Questions and answers on a nanobody and a SnoaL-like protein

How does a small antibody domain hold a surface that is greasy in one place and charged in the next? The target is a SnoaL-like domain-containing protein from Fulvivirga, perhaps one domain of a longer chain. The site in question mixes the target's oily side chains (F54, F88, M91, M95, L97, F117) with charged ones (E35, D39, E53, K57) and with exposed backbone along strands and loops. A binder has to cover the first kind without stranding the second. Nothing here has been tested at the bench: the structures and the binding outcomes alike are computed.

The binder is a nanobody, which reaches its target mainly through three loops, CDR1, CDR2 and CDR3. Residues are numbered sequentially along each chain, not by an antibody scheme. In each round, edits are made to the incumbent, the best design so far, and the result is compared with it.

Target sequence: MSYLEKEKELQTMVNTGQLMDAFEKFYAEDVVLVEPSGDKFVGKEEARKHEIEFLGKVEAFHSAGITKITSNEEEATTCAEVWMEVTFKGMDAPMKLEQVAVKQWEGDQVKHERFYFNA
Starting binder, the first incumbent: QVQLQESGGGLVQAGGSLRLSCAASGRTSGIYVMGWFRQAPGTEREFVAAILWSGGSTYYADSVKGRFTISIDKAKNTVYLQMNSLKPEDTAVYYCAALDLYGGPSDALYWGQGTQVTVSS

The two are predicted to dock like this:
């Protein structure tokens, strides 16, 4: 299975409301997540706490999708431009969140992920 | 901590216009959404408008669509609410709010102190 196909599988799980299942399945124990702010979450336990904190701010998940997806198979790197439509607690309106995720893979596991949104 | 300071409120005639500003300071690198809420006496605080910090996607309550415009100046860490065609029912204290995805209260927004808008007939 190519890295492009792995990324598509991961994103399909996220897009169908299985974010934590995708996280547990694909992310390495020593993963590093880097947020657009530059904040780093080192190791799967810290990354898990971060994902749970994000989910705790969500009142409702409505939909999600991929606008662009590509890979460099030789470098085991994937890039996905993704969106999700959510209502955050307290905001009272659905919002469309858009970002780019750049992943570095090792085998079947994500070792590093950097998120970008328009700064 | 994020601090929010509103300005630009005041008294205006019905049909008039007013522009509110909200300056964000402190640790603003994690702000994901900025927005405006309002509260008239004896009512619950209600959503008015929101903007994604990243790219200018905007969201409005039905009662203000077509009349209010939210915008952002990232260089000044400031969000604006342009209020046109004001009606007496727009009279309220307007609050700026921020959502920080990377810190802050997990189930709460940061709030400003509010600025009064009064629309006379």
């Amino acid at each position: 299975m190519s890295y492009l196909e792995k990324e598509k599988e991961l994103q399909t799980m996220v897009n169908t409301g299985q974010l934590m299942d995708a996280f547990e399945k694909f992310y390495a124990e020593d993963v590093v997540l880097v947020e657009p702010s530059g904040d780093k979450f080192v190791g799967k336990e810290e990354a898990r706490k971060h994902e749970i904190e994000f989910l705790g701010k969500v009142e409702a998940f409505h939909s999600a999708g991929i606008t662009k997806i590509t890979s460099n198979e030789e470098e085991a790197t994937t890039c996905a431009e993704v969106w999700m439509e959510v209502t955050f607690k307290g905001m009272d309106a659905p919002m469309k969140l858009e970002q780019v995720a750049v992943k570095q893979w090792e085998g079947d596991q994500v070792k590093h992920e950097r998120f970008y949104f328009n700064a | 901590q994020v601090q929010l300071q509103e300005s630009g409120g005041g008294l205006v005639q019905a049909g008039g216009s007013l522009r509110l500003s909200c300056a964000a300071s402190g640790r603003t690198s994690g702000i994901y959404v900025m927005g405006w809420f309002r509260q008239a006496p004896g009512t619950e605080r209600e959503f008015v408008a929101a903007i994604l910090w990243s790219g200018g996607s905007t969201y409005y309550a039905d009662s203000v669509k077509g009349r209010f415009t939210i915008s952002i100046d990232k260089a000044k860490n400031t969000v604006y609410l342009q209020m046109n065609s004001l009606k007496p029912e727009d009279t309220a204290v307007y609050y700026c709010a921020a959502l920080d995805l990377y810190g802050g209260p997990s189930d709460a927004l940061y709030w400003g102190q509010g600025t009064q808008v009064t629309v006379s007939s």

1. In a hypothetical where the incumbent acquires Y32F, a change in CDR1 that removes only a hydroxyl, which direction would binding move?
Result: Upward, most likely, by the model's prediction, and F32 joins the incumbent. The binder's Y32 rests against the target's L97 and F117; F32 keeps both and adds F88. A plausible reason is that a purely oily ring suits these oily neighbors better than one carrying a polar group.

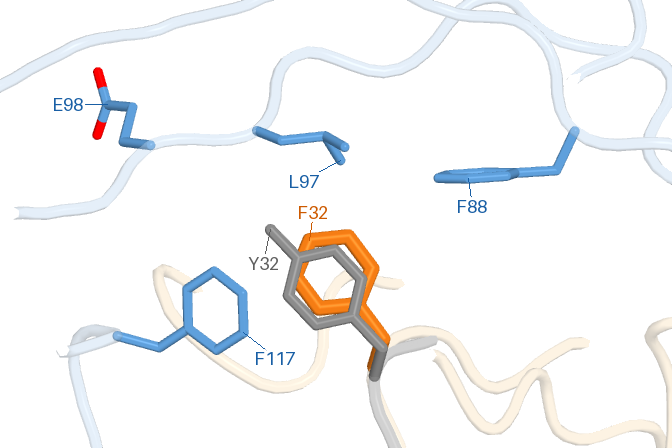
Close-up of Y32F with the target's F88, L97, E98 and F117; the old side chain is gray, the new one orange and the target's residues blue. Each close-up shows one of several predicted models, with close polar atoms joined by dashes; the text goes by what most predictions agree on, which may be fewer bonds.

2. True or false: the G103A variant, which adds one methyl group in CDR3, binds the target less tightly than the incumbent does.
Result: False; binding is predicted to be roughly equal, and the incumbent stands. The backbone of residue 103 hydrogen-bonds to the target's K57 before and after. Nearby, the binder's D100 loses its own backbone bond to K57 and L101 leaves F88, while Y102 gains a hydrogen bond to S37 and contact with F41. These gains and losses may simply offset each other.

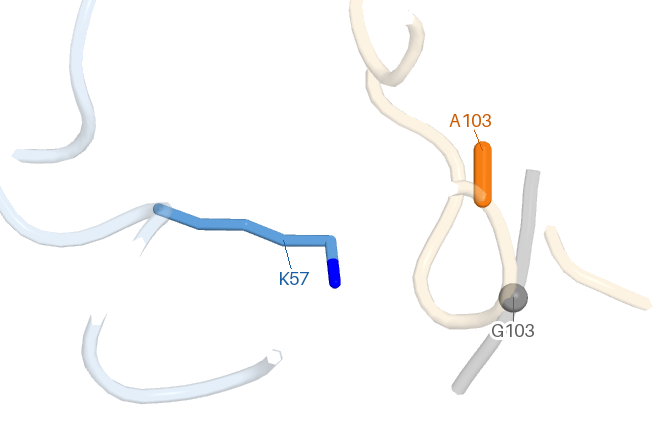
Close-up of G103A with the target's K57.

3. Up, down, or flat: binding after F32I + V33I in CDR1 and Y59F in CDR2?
Result: Down, in the prediction, so none of the three is kept. In the incumbent, F32 touches the target's F88, L97 and F117, V33 touches M91 and M95, and Y59 leans on M95 while its side chain hydrogen-bonds to the backbone of K96. The variant has no reliably modelled pose, so its new contacts are unknown. Phenylalanine has no hydroxyl, so the bond from residue 59 cannot survive, which may be part of the cost.

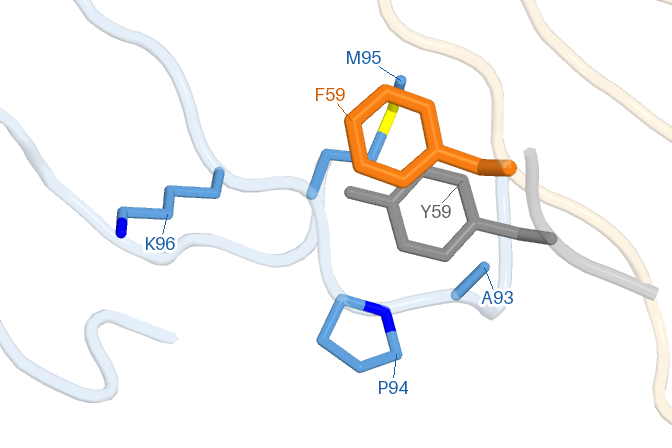
Close-up of Y59F with the target's A93, P94, M95 and K96.

4. I hope you don't mind my asking, but does F32L + V33F + Y102N, two edits in CDR1 and one in CDR3, reduce how well the binder holds onto the target?
Result: Yes, the hold is predicted to be reduced, and the incumbent is unchanged. L32 keeps the contacts of F32, and F33 adds the target's F88 to M91 and M95. At 102, the tyrosine's contact with E35 and H50 gives way to an asparagine hydrogen bond to D39. The loss of a broad aromatic side chain there is a likely contributor, though the three edits cannot be separated.

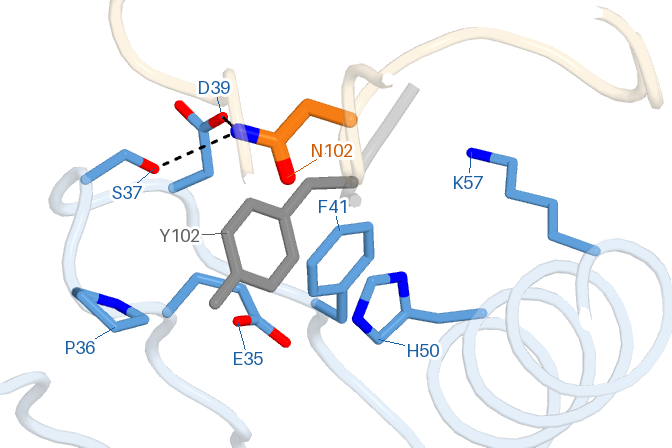
Close-up of Y102N with the target's E35, P36, S37, D39, F41, H50 and K57.

5. Does G55S + Y59L in CDR2, together with L99R in CDR3, confer improved recognition of the target?
Result: No, recognition is predicted to worsen, and by a large margin; the incumbent stays. There, G55 only grazes the target's N118, Y59 touches M95 and bonds to the backbone of K96, and L99 sits against F88. The variant's own pose is not reliable. One inference is that R99 brings a positive charge to a spot where an oily side chain met an aromatic ring, but the round does not isolate it.

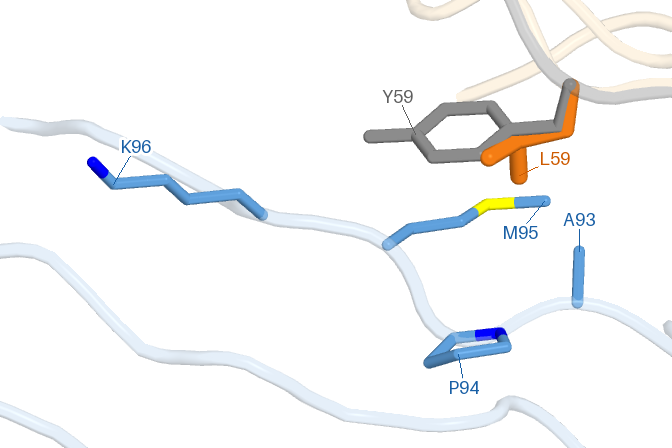
Close-up of Y59L, the variant laid onto the earlier design's pose, with the target's A93, P94, M95 and K96.

6. Would you expect F32M + V33I in CDR1 and A108G in CDR3 to destabilise the binder–target complex?
Result: No, complex stability likely stays the same in this prediction, and the incumbent is retained. M32 keeps the target's F117 but gives up F88 and L97, while I33 holds M91 and M95 and picks up F88. G108 keeps a light touch on K57 and loses one on K89. Oily contact seems to have moved from one residue to its neighbor.

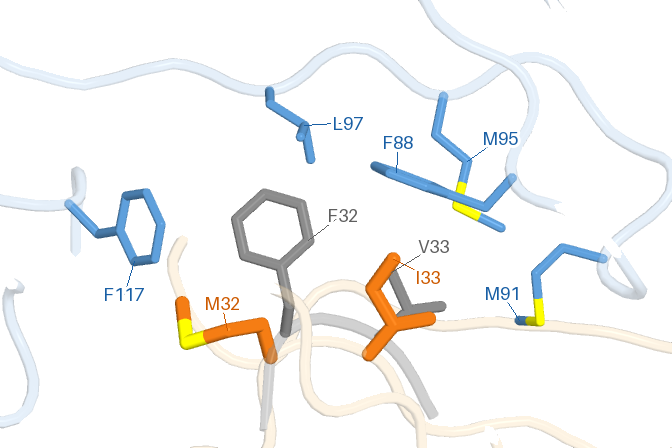
Close-up of V33I and F32M with the target's F88, M91, M95, L97 and F117.

7. In a hypothetical where the incumbent acquires F32I in CDR1, S54N in CDR2 and L109F in CDR3, which direction would binding move?
Result: Probably nowhere; it is predicted to stay flat, and the incumbent holds. I32 keeps only the target's F88 of the three residues F32 touched. N54 stays on F117, as S54 did, and F109 adds K89 to G90 and M91. The extra reach of the larger ring at 109 may make up for the smaller side chain at 32.

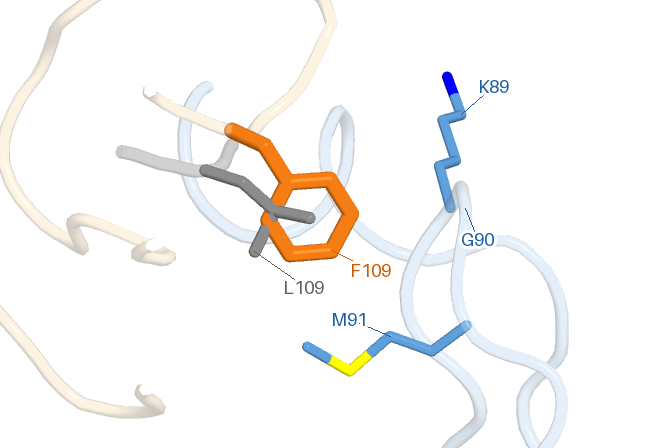
Close-up of L109F with the target's K89, G90 and M91.

8. True or false: the L101G + Y102R + L109Q variant, with all its edits in CDR3, binds the target less tightly than the incumbent does.
Result: True, it is predicted to bind less tightly, and nothing carries forward. The incumbent's L101 sits against the target's F54 and F88 and makes a backbone hydrogen bond to K57; Y102 covers E35 and H50; L109 meets G90 and M91. No trustworthy pose exists for the variant. Glycine has no side chain to fill the place of L101, a probable loss, though its share cannot be measured here.

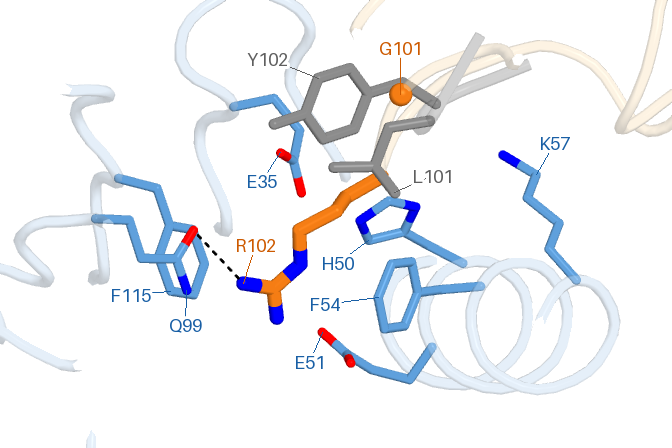
Close-up of Y102R and L101G with the target's E35, H50, E51, F54, K57, Q99 and F115.

9. Up, down, or flat: binding after S54D in CDR2 and D100S + L101T in CDR3?
Result: Down, the model predicts, and the incumbent remains. Its S54 touches the target's F117, the backbones of D100 and L101 both hydrogen-bond to K57, and L101 also covers F54 and F88. The variant's pose is too uncertain to read. Threonine is smaller and more polar than leucine, so weaker cover over those two phenylalanines is a reasonable guess, with the other edits possibly sharing the blame.

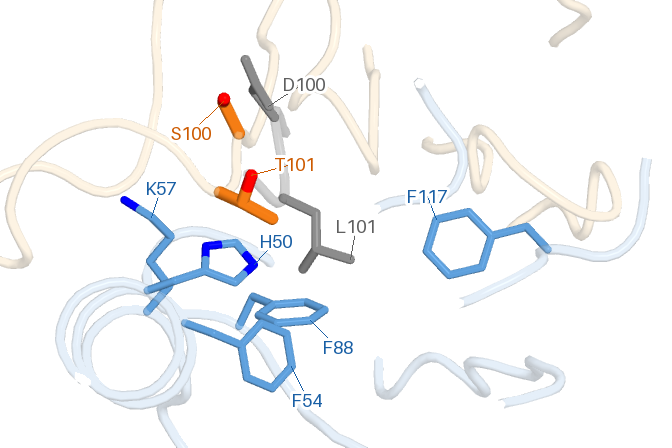
Close-up of L101T and D100S with the target's H50, F54, K57, F88 and F117.

10. I hope you don't mind my asking, but does L52V in CDR2 with L99I + L109I in CDR3 reduce how well the binder holds onto the target?
Result: Yes, the predicted hold is reduced, and the three leucines stay. L52 lightly touches the target's M95, K96 and L97; L99 meets F88; L109 meets G90 and M91. All three replacements are still oily, so a change in side-chain shape is the likelier culprit. Without a dependable pose for the variant, the contacts cannot confirm it.

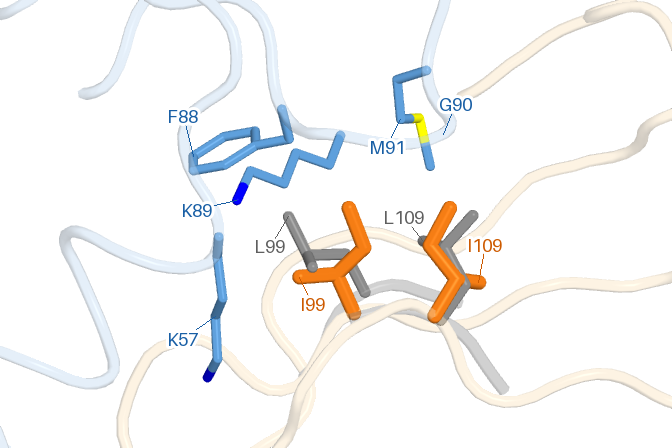
Close-up of L109I and L99I with the target's K57, F88, K89, G90 and M91.

11. Does L109R, a single edit in CDR3, confer improved recognition of the target?
Result: No, recognition is predicted to worsen, and L109 is kept. The leucine rests on the target's G90 and M91, and no confident model shows where the arginine goes. Because this edit stands alone, the loss belongs to it. A positive charge probably fits poorly beside oily M91, with the target's positively charged K89 next in the chain.

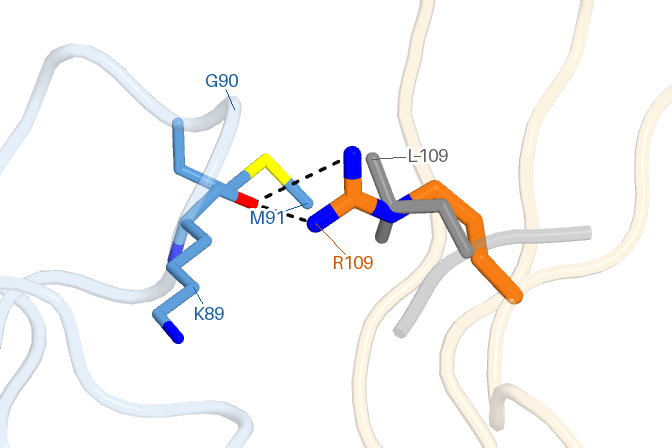
Close-up of L109R with the target's K89, G90 and M91.

12. Would you expect V33Q + M34V in CDR1 and L109P in CDR3 to destabilise the binder–target complex?
Result: No, the complex is likely stabilised, according to the prediction, and all three edits enter the incumbent. Q33 still covers the target's M91 and M95, V34 gains a faint touch on M91, and P109 keeps G90 and M91. Elsewhere, Y59 trades M95 and its bond to the K96 backbone for P94, and Y102 leaves H50. The contacts do not clearly account for the gain, and no single edit can claim it.

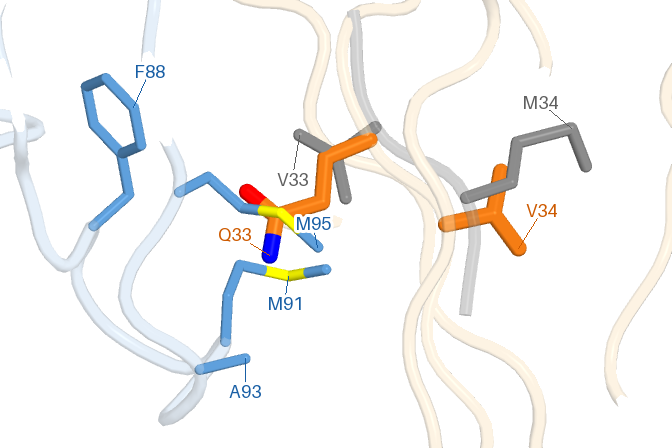
Close-up of V33Q and M34V with the target's F88, M91, A93 and M95.

13. In a hypothetical where the incumbent acquires L99M + G103A + P105A, all in CDR3, which direction would binding move?
Result: Upward, most likely, as predicted, and the three edits are carried forward. M99 keeps the target's F88 and M91 and adds K57. A103 retains its backbone bond to K57, and A105 turns a light touch on E53 into a backbone hydrogen bond, with new contact at G56. Methionine's long, flexible side chain may help it span several neighbors, but the edits came as a set.

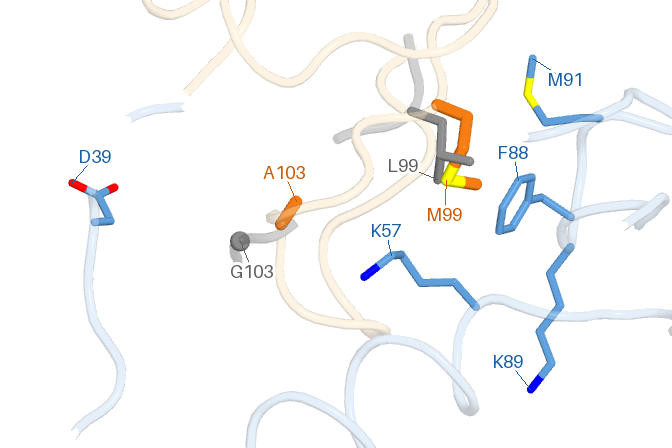
Close-up of L99M and G103A with the target's D39, K57, F88, K89 and M91.

14. True or false: the variant with F32I in CDR1, Y59K in CDR2 and G104P in CDR3 binds the target less tightly than the incumbent does.
Result: False; it is predicted to bind more tightly, and I32, K59 and P104 become part of the incumbent. I32 keeps the target's F88 but drops M95, K96, L97 and F117. K59 stays on A93 and M95, and its side chain hydrogen-bonds to the backbone of P94. P104 only brushes E53 and K57, as G104 did. The new polar bond at 59 may outweigh the thinner contact at 32.

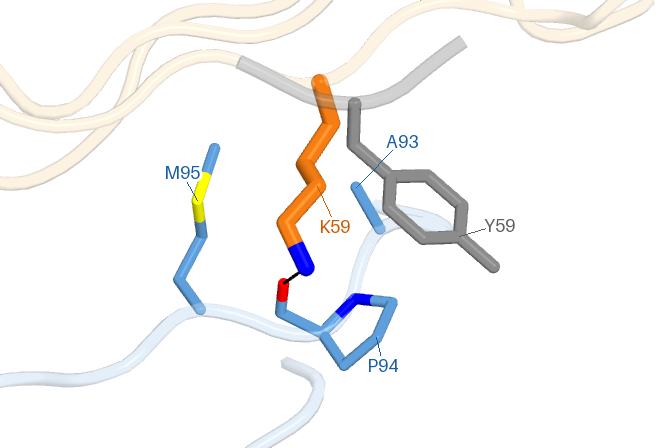
Close-up of Y59K with the target's A93, P94 and M95.

15. Up, down, or flat: binding after L52N + W53V in CDR2 and S106D in CDR3?
Result: Down, in the prediction, and the incumbent is left as it was. N52 still touches the target's M95 and V53 still touches A119, while residue 106 makes no lasting contact either way. Around them, K59 loses M95 and its bond to the P94 backbone, and K74 loses its bond to the backbone of A119; S54 gains one to the backbone of N118. The lost polar bonds plausibly explain the drop, though not which edit caused it.

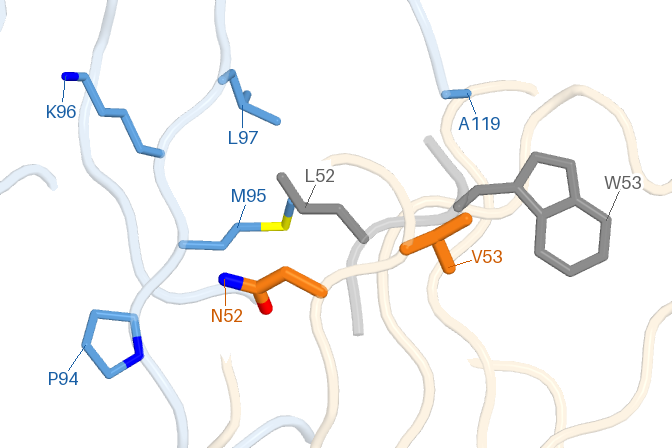
Close-up of L52N and W53V with the target's P94, M95, K96, L97 and A119.

16. I hope you don't mind my asking, but does L52N + S54L + G55S, all in CDR2, reduce how well the binder holds onto the target?
Result: No, the hold is predicted to become firmer, and the three edits are adopted. N52 exchanges contact with the target's M95 for a side-chain hydrogen bond to the backbone of K96. L54 covers F117 and makes a backbone hydrogen bond to N118, and S55 just reaches E98. K59 loses its bond to P94 and W53 leaves A119. An oily leucine against F117 is a sensible source of the gain, but the edits are not separated.

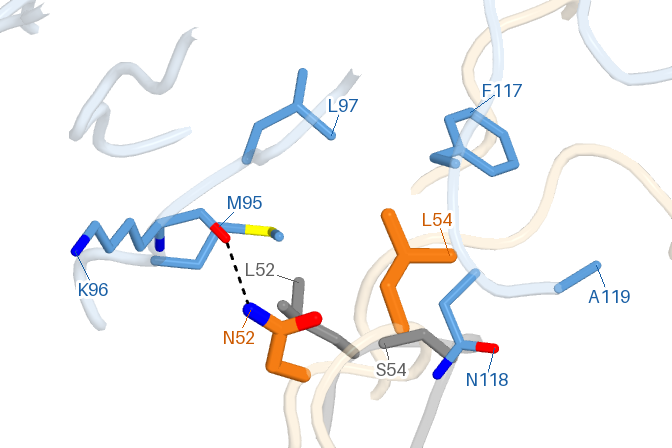
Close-up of S54L and L52N with the target's M95, K96, L97, F117, N118 and A119.

The incumbent now is the best design overall, and its predicted binding is far better than the starting design's.
Final binder: QVQLQESGGGLVQAGGSLRLSCAASGRTSGIIQVGWFRQAPGTEREFVAAINWLSGSTKYADSVKGRFTISIDKAKNTVYLQMNSLKPEDTAVYYCAAMDLYAPASDAPYWGQGTQVTVSS

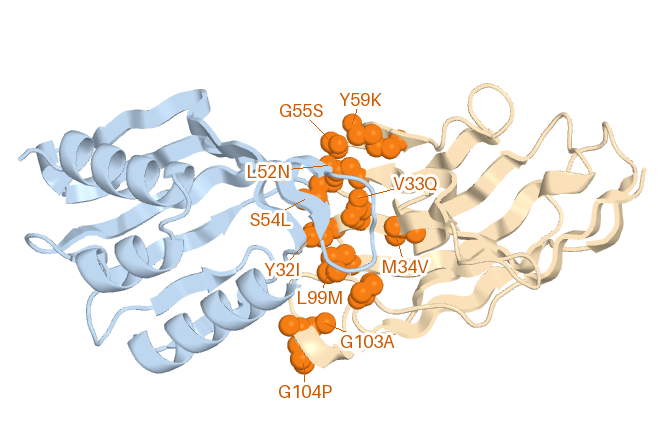
The whole final complex, with the target pale blue, the binder pale orange, and the side chains that differ from the start shown as orange spheres.

What does this target want from a binder? The predictions favor oily side chains over its oily patch. At 101, leucine covers the target's F54 and F117, and both sets of edits that replaced it with something smaller lost ground. At 99, methionine sits in the better design; arginine and isoleucine appeared only in losing sets. At 32, removing tyrosine's hydroxyl helped on its own, while isoleucine fared differently with different partners, so its value remains open. At 54, leucine over F117 looks promising, and aspartate came with a loss.

Position 109 wants a compact, uncharged fit against G90 and M91. Proline came with a gain, and arginine is the one replacement shown to hurt by itself. Y102 is worth keeping near E35 and H50, since both sets that replaced it did worse.

Polar groups seem to earn their place where they meet exposed backbone: N52 at K96, Q33 at A93. Lysine at 59 also arrived with a gain, although its bond to P94 is gone from the final model. Asparagine at 52 appeared in both a losing and a winning set, so its setting matters. The CDR3 backbone bonds to K57 and E53 are worth preserving. Above all, the predictions advise against placing a positive charge at 109, and against assuming that one oily side chain can stand in for another.